Nanobody variants against a DUF2087 domain-containing protein

Target, from the Terrabacteria group: MFDITQEEINAIVETIVISKDPLVFSMIPAREKKKYIILCMIIHYFEKDKKYSEKEVNEILKPMFEDFVMMRRYLVDYNFLDRTTDGKAYWLVANLEEYKQFDIRNL

Starting nanobody: QLQLVESGGGLVQAGGSMRLSCAASGSLRITMMGWHRQAPGKQRELVAAIQRFITFYDDSVKGRFTISRDNTKNTVYLQMNSLKVEDTAVYYCARLSGLYGDADYWGQGTQVTVSS

Modelled complex:
Amino acid sequence: MFDITQEEINAIVETIVISKDPLVFSMIPAREKKKYIILCMIIHYFEKDKKYSEKEVNEILKPMFEDFVMMRRYLVDYNFLDRTTDGKAYWLVANLEEYKQFDIRNL
Amino acid sequence: QLQLVESGGGLVQAGGSMRLSCAASGSLRITMMGWHRQAPGKQRELVAAIQRFITFYDDSVKGRFTISRDNTKNTVYLQMNSLKVEDTAVYYCARLSGLYGDADYWGQGTQVTVSS
């Protein structure tokens, strides 16, 4: 649907991804398309139909990049995760079936 | 909770134009938004989508429909030109949760009827 190619995904893996398990990035790109690709990779580290505390979300994100709070905010703002207004529960909203090409653990 | 309210639908003759609006109760700046339509007896289908840097159109509407957004008004638009009878449907605004059209919030819909 959107024009994101496998070549673009592979380039992110080659240049920015340090590790796949745990997922670790050397940087978060400023360009929106590259940032979006990164976020699409991150969502595969969350489980469908599971509620997370904020602490649990932070523990998933903390290895990935120094500013994991910023990453958590992006995941909510881009509508990959949703949360209660008090921040006590988070859950995956993104339909992972529609993001399979970004699951880098399978690459 | 996000509320989405569509407006601008109605009756139009084939070849005519119409603009749909979708007002949101909250910021839409970086979310992916879409317009779906559902003709009688058919499944709801994605017509157009917009994300911050890219747009998508179903092949049946390319060149005729334009999706846009005004983040200062938290509003998404669908400009529909060269309308055909086949475009008759209820049009729904949606906040998308999938790259291919899955959605977690829907508007109530607005009827578009194209007469020959």

The target site includes helical residues E32, K33, Y36, D77, Y78, E98, Y99, Q101 and F102, and loop residues M1, F2, I4, N79 and V93 to N95. Numbering is sequential along each chain, without an antibody scheme. All structures are computed, and each effect comes from comparing predicted interfaces rather than from measurement.

1. What does Y100F in the binder's CDR3 do? Predicted affinity falls, and the starting design remains the current lead. The tyrosine rests against target M1 and E98, with a backbone hydrogen bond to the latter, while the mutant cannot be placed reliably. Only a hydroxyl is removed, suggesting that this polar tip is useful.

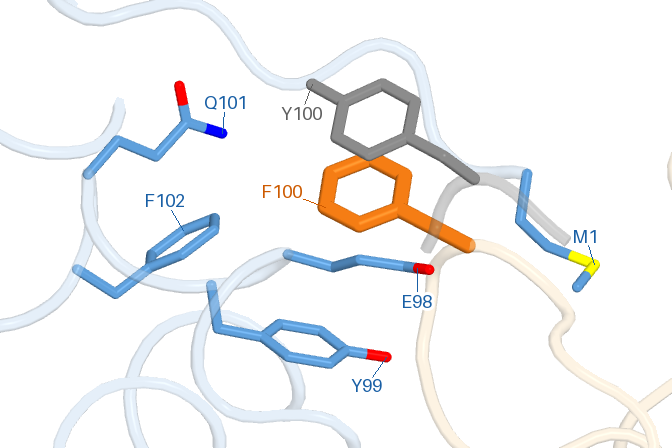
Y100F near target M1, E98 and Q101, with the old side chain gray, the new one orange and target residues blue. In every panel, a dashed line is a polar contact in that particular model; the text counts only contacts that most of the models share.

2. How does S97I in CDR3 fare? Predicted affinity rises sharply, making this mutant the current lead. Both residues contact target V93 and form a backbone-to-backbone hydrogen bond with target N95. With the partners unchanged, the likely gain is that isoleucine covers the hydrophobic valine better than a small, polar serine does.

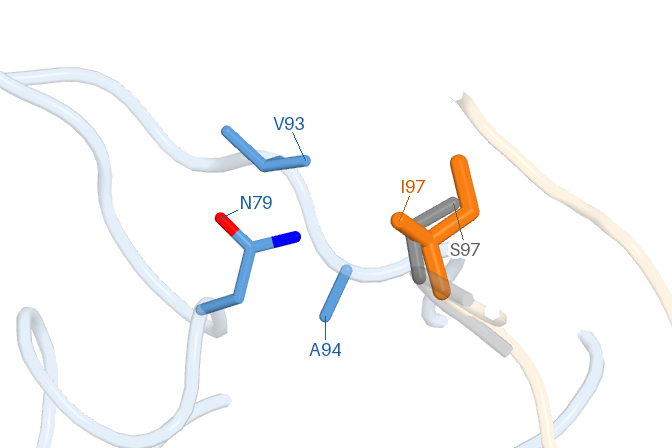
S97I beside target N79, V93 and A94.

3. What happens when CDR3 takes G98N and L99I together? The modelled interface deteriorates badly. The leucine sits among target aromatics F2, Y36, Y99 and F102, and the glycine grazes target E98 and Y99. The mutant has no dependable placement. Isoleucine's earlier branching may fit poorly, or asparagine may crowd the loop.

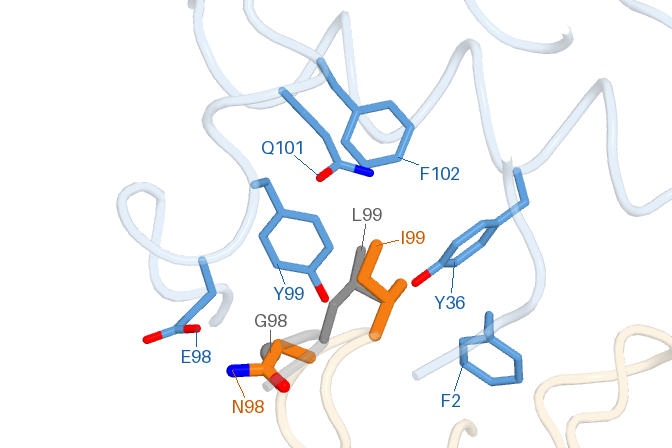
G98N and L99I among target F2, Y36, E98, Y99 and F102.

4. What follows from D102G in CDR3? Predicted affinity falls steeply. The aspartate hydrogen-bonds to target N95 and has a backbone bond to target E98, despite lying near its negative charge. Glycine removes that repulsion, yet leaves the pose uncertain, perhaps because a lost polar contact and a looser loop cost more.

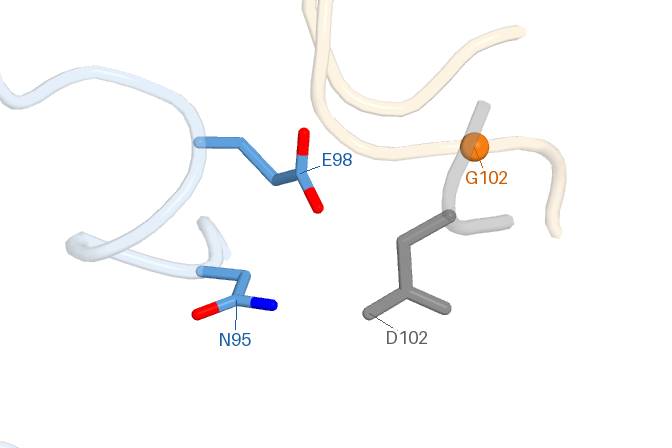
D102G next to target N95 and E98.

5. What does the charge reversal R95E in CDR3 bring? A large fall in predicted affinity. In the current lead, the arginine only brushes target N79, and the mutant lacks a trustworthy pose, so contacts explain little. Another acid near the binder's own D102 and D104 could unsettle the loop.

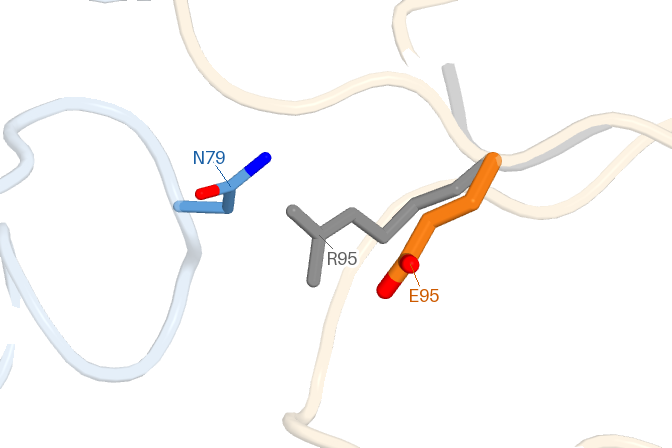
R95E near target N79, with the mutant laid onto the earlier design's pose.

6. How do F53H in CDR2 and Y100H in CDR3 work out? The modelled interface deteriorates greatly. Binder position 53 loses most of its contact with target E32. Position 100 keeps its backbone bond to target E98 but loses its packing there and its hydrogen bond to target Q101. Contacts gained elsewhere do not compensate, and either smaller ring may be responsible.

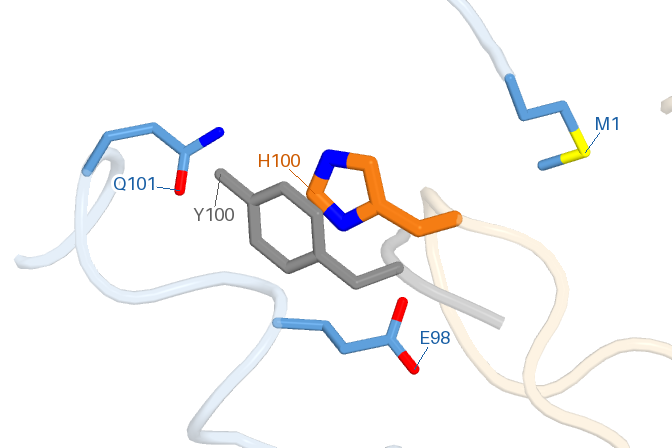
Y100H with target M1, E98 and Q101.

7. What if CDR3 receives G98S and G101R? Predicted affinity falls a long way. Both glycines lie by target E98, with binder G101 making a backbone hydrogen bond to it, and the mutant's position on the target is unresolved. The loop may need glycine's compactness or backbone freedom at one or both places.

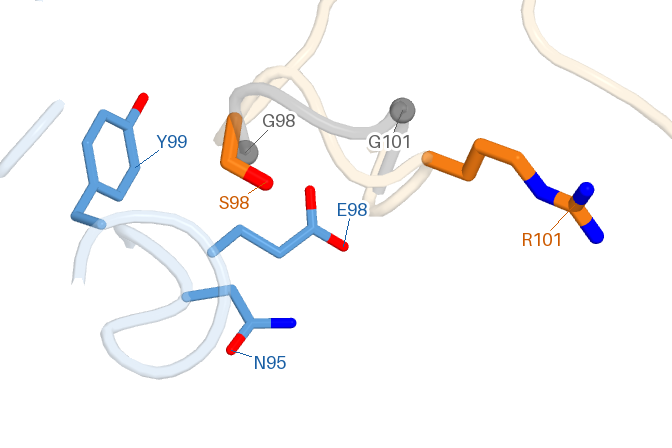
G98S and G101R near target N95, E98 and Y99, overlaid on the earlier design's pose.

8. What is the effect of F56Y in CDR2? Predicted affinity holds about level, and the change is not kept. Either ring lies against target M1 and F2, so the hydroxyl seems tolerated. Elsewhere, contacts around target D77 and Y78 rearrange without net benefit.

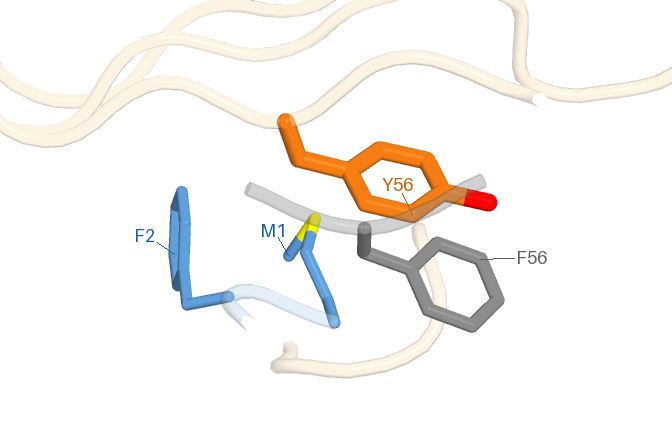
F56Y against target M1 and F2.

9. Where do M32I in CDR1 and I97N in CDR3 take the design? The modelled interface deteriorates severely. The methionine only skims target Y36 and Y99, while binder I97 covers target V93, and the mutant finds no convincing pose. Losing hydrophobic cover would fit the earlier serine comparison, although M32I may contribute.

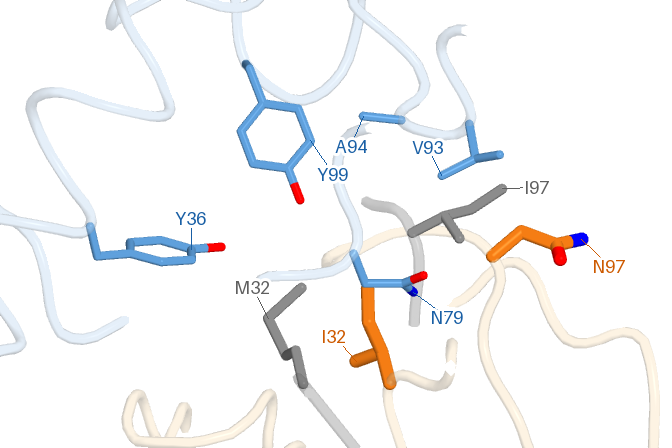
M32I and I97N with target Y36, N79, V93 and Y99.

10. How about D58A in CDR2? Predicted affinity is essentially unchanged, so the current lead stays. Neither residue has a lasting target contact. The hydrogen bond from binder Y100 to target Q101 disappears, apparently at little cost.

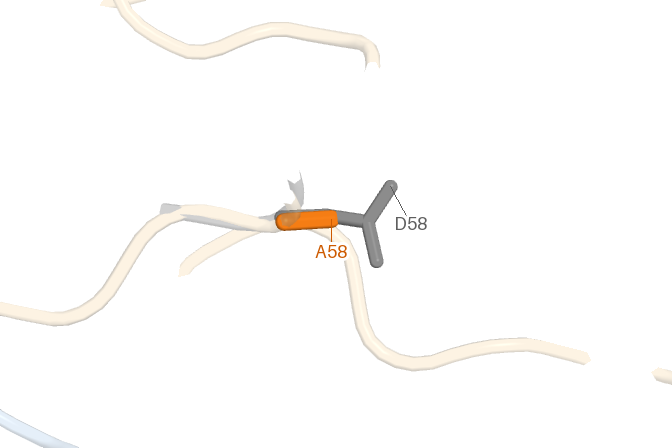
D58A, with no target residue near enough to draw.

11. What comes of R52S in CDR2? The modelled interface improves, and this mutant becomes the current lead. The arginine forms a salt bridge with target E32, which serine scarcely reaches, while binder R95 now settles against target N79. The bulky arginine may cost more in fit than its charge pairing returns.

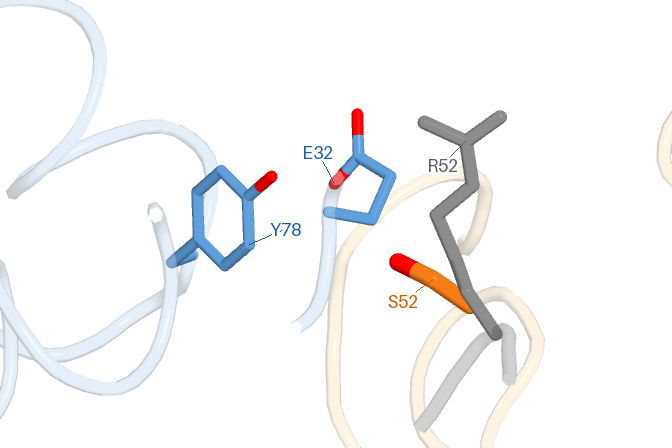
R52S beside target E32 and Y78.

12. How does CDR2 respond to I54G with T55D? Predicted affinity rises greatly, and both changes join the current lead. Glycine gives up the isoleucine's packing against target F2 and K33, while position 55 stays peripheral. Binder S52 gains a hydrogen bond to target E32, and binder D104 meets target V93. The loop may seat itself better, but neither change can be credited alone.

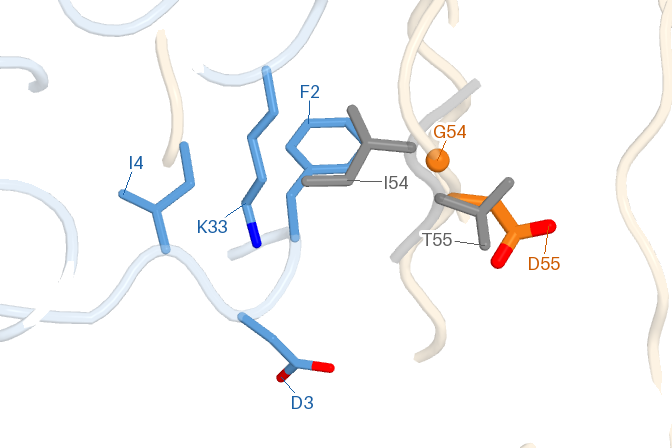
I54G and T55D near target F2, D3, I4 and K33.

13. What results from F53G in CDR2 plus G98P in CDR3? The modelled interface deteriorates heavily. The phenylalanine by now nestles among target F2, I4, E32, K33 and Y36, whereas binder G98 makes only glancing contacts. No reliable pose emerges for the mutant. Removing the ring probably leaves a gap, and proline may distort CDR3.

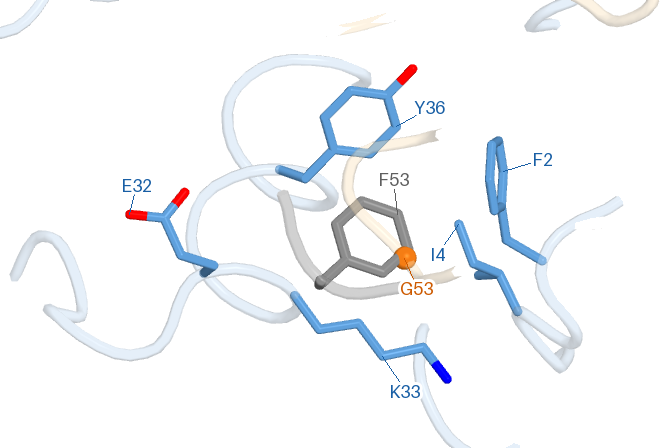
F53G among target F2, I4, E32, K33 and Y36, superposed on the earlier design's pose.

14. And S52N in CDR2 with D102M in CDR3? Predicted affinity falls sharply. The serine hydrogen-bonds to target E32 and the aspartate to target N95, while the mutant's placement is doubtful. Methionine is a poor substitute for a hydrogen-bonding carboxylate, and asparagine may be too bulky, but their effects cannot be separated.

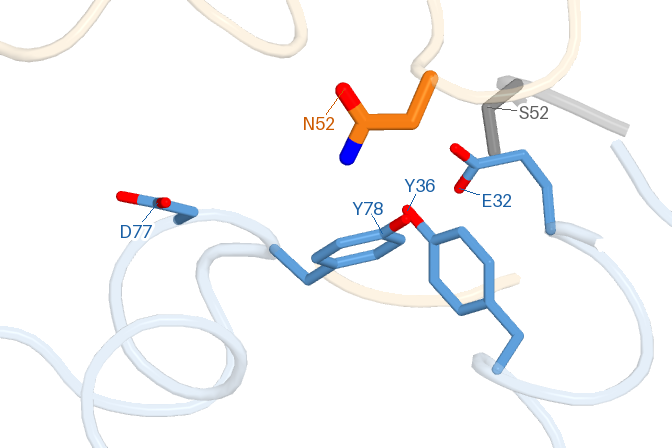
S52N with target E32, Y36, D77 and Y78.

15. How does I50Y in CDR2 compare? The modelled interface deteriorates. Both residues hardly reach target F2, so the effect appears indirect. Although binder T31 gains a hydrogen bond, binder I30, Q51 and D104 lose contacts with target Y78, Y36 and N79, respectively. The larger ring may nudge the loops.

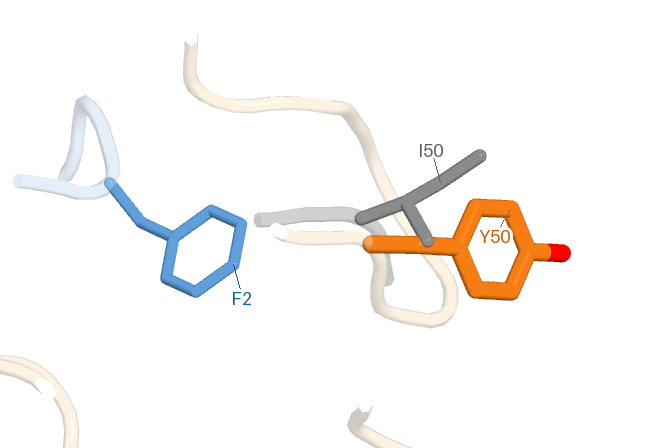
I50Y near target F2.

16. What does G101Q in CDR3 do? Predicted affinity falls far below that of the current lead. Glycine's backbone hydrogen bond to target E98 gives way to glutamine contact with target M1, and the pose shifts. Binder R29 gains a salt bridge to target D82, but binder M32 and A49 lose their packing against target F2. The original arrangement probably lacks room for this side chain.

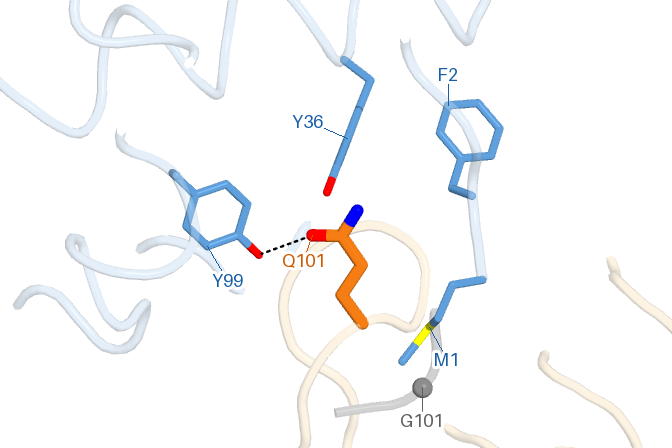
G101Q with target M1, F2, Y36 and Y99, the old binder laid onto the new pose.

The best design carries R52S, I54G, T55D and S97I. Its interface is confidently modelled, and its predicted affinity is far above that of the start.

Final nanobody: QLQLVESGGGLVQAGGSMRLSCAASGSLRITMMGWHRQAPGKQRELVAAIQSFGDFYDDSVKGRFTISRDNTKNTVYLQMNSLKVEDTAVYYCARLIGLYGDADYWGQGTQVTVSS

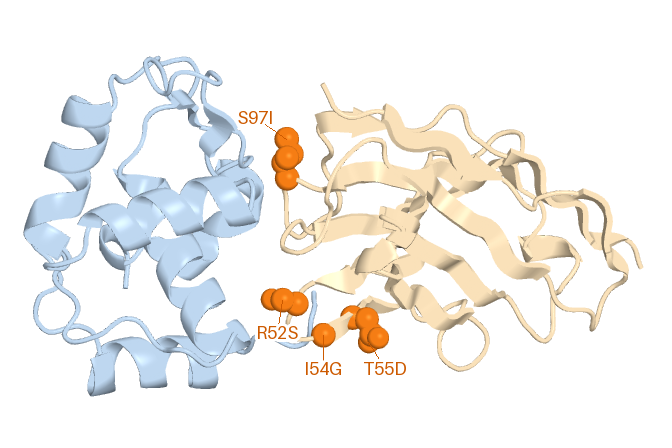
The whole final complex, with the target pale blue, the binder pale orange and side chains that differ from the start as orange spheres.

What does this target want from a binder? In CDR3, the predictions favor hydrophobic I97 over target V93 and L99 among the target's aromatics. They also favor tyrosine at 100 and glycine at 101, both backbone-bonded to target E98, with aspartate at 102 for target N95 and binder R95 and D104 for target N79. In CDR2, they favor a small polar residue at 52 facing target E32, phenylalanine at 53, the G54 and D55 pair, and an aromatic ring at 56 against target M1 and F2. Binder I30 and M32 add hydrophobic contact from CDR1. The predictions disfavor an acid at binder position 95, tyrosine at 50 and replacement of G101. Replacing binder G98 or F53 also looks risky, though each is tested only alongside another change.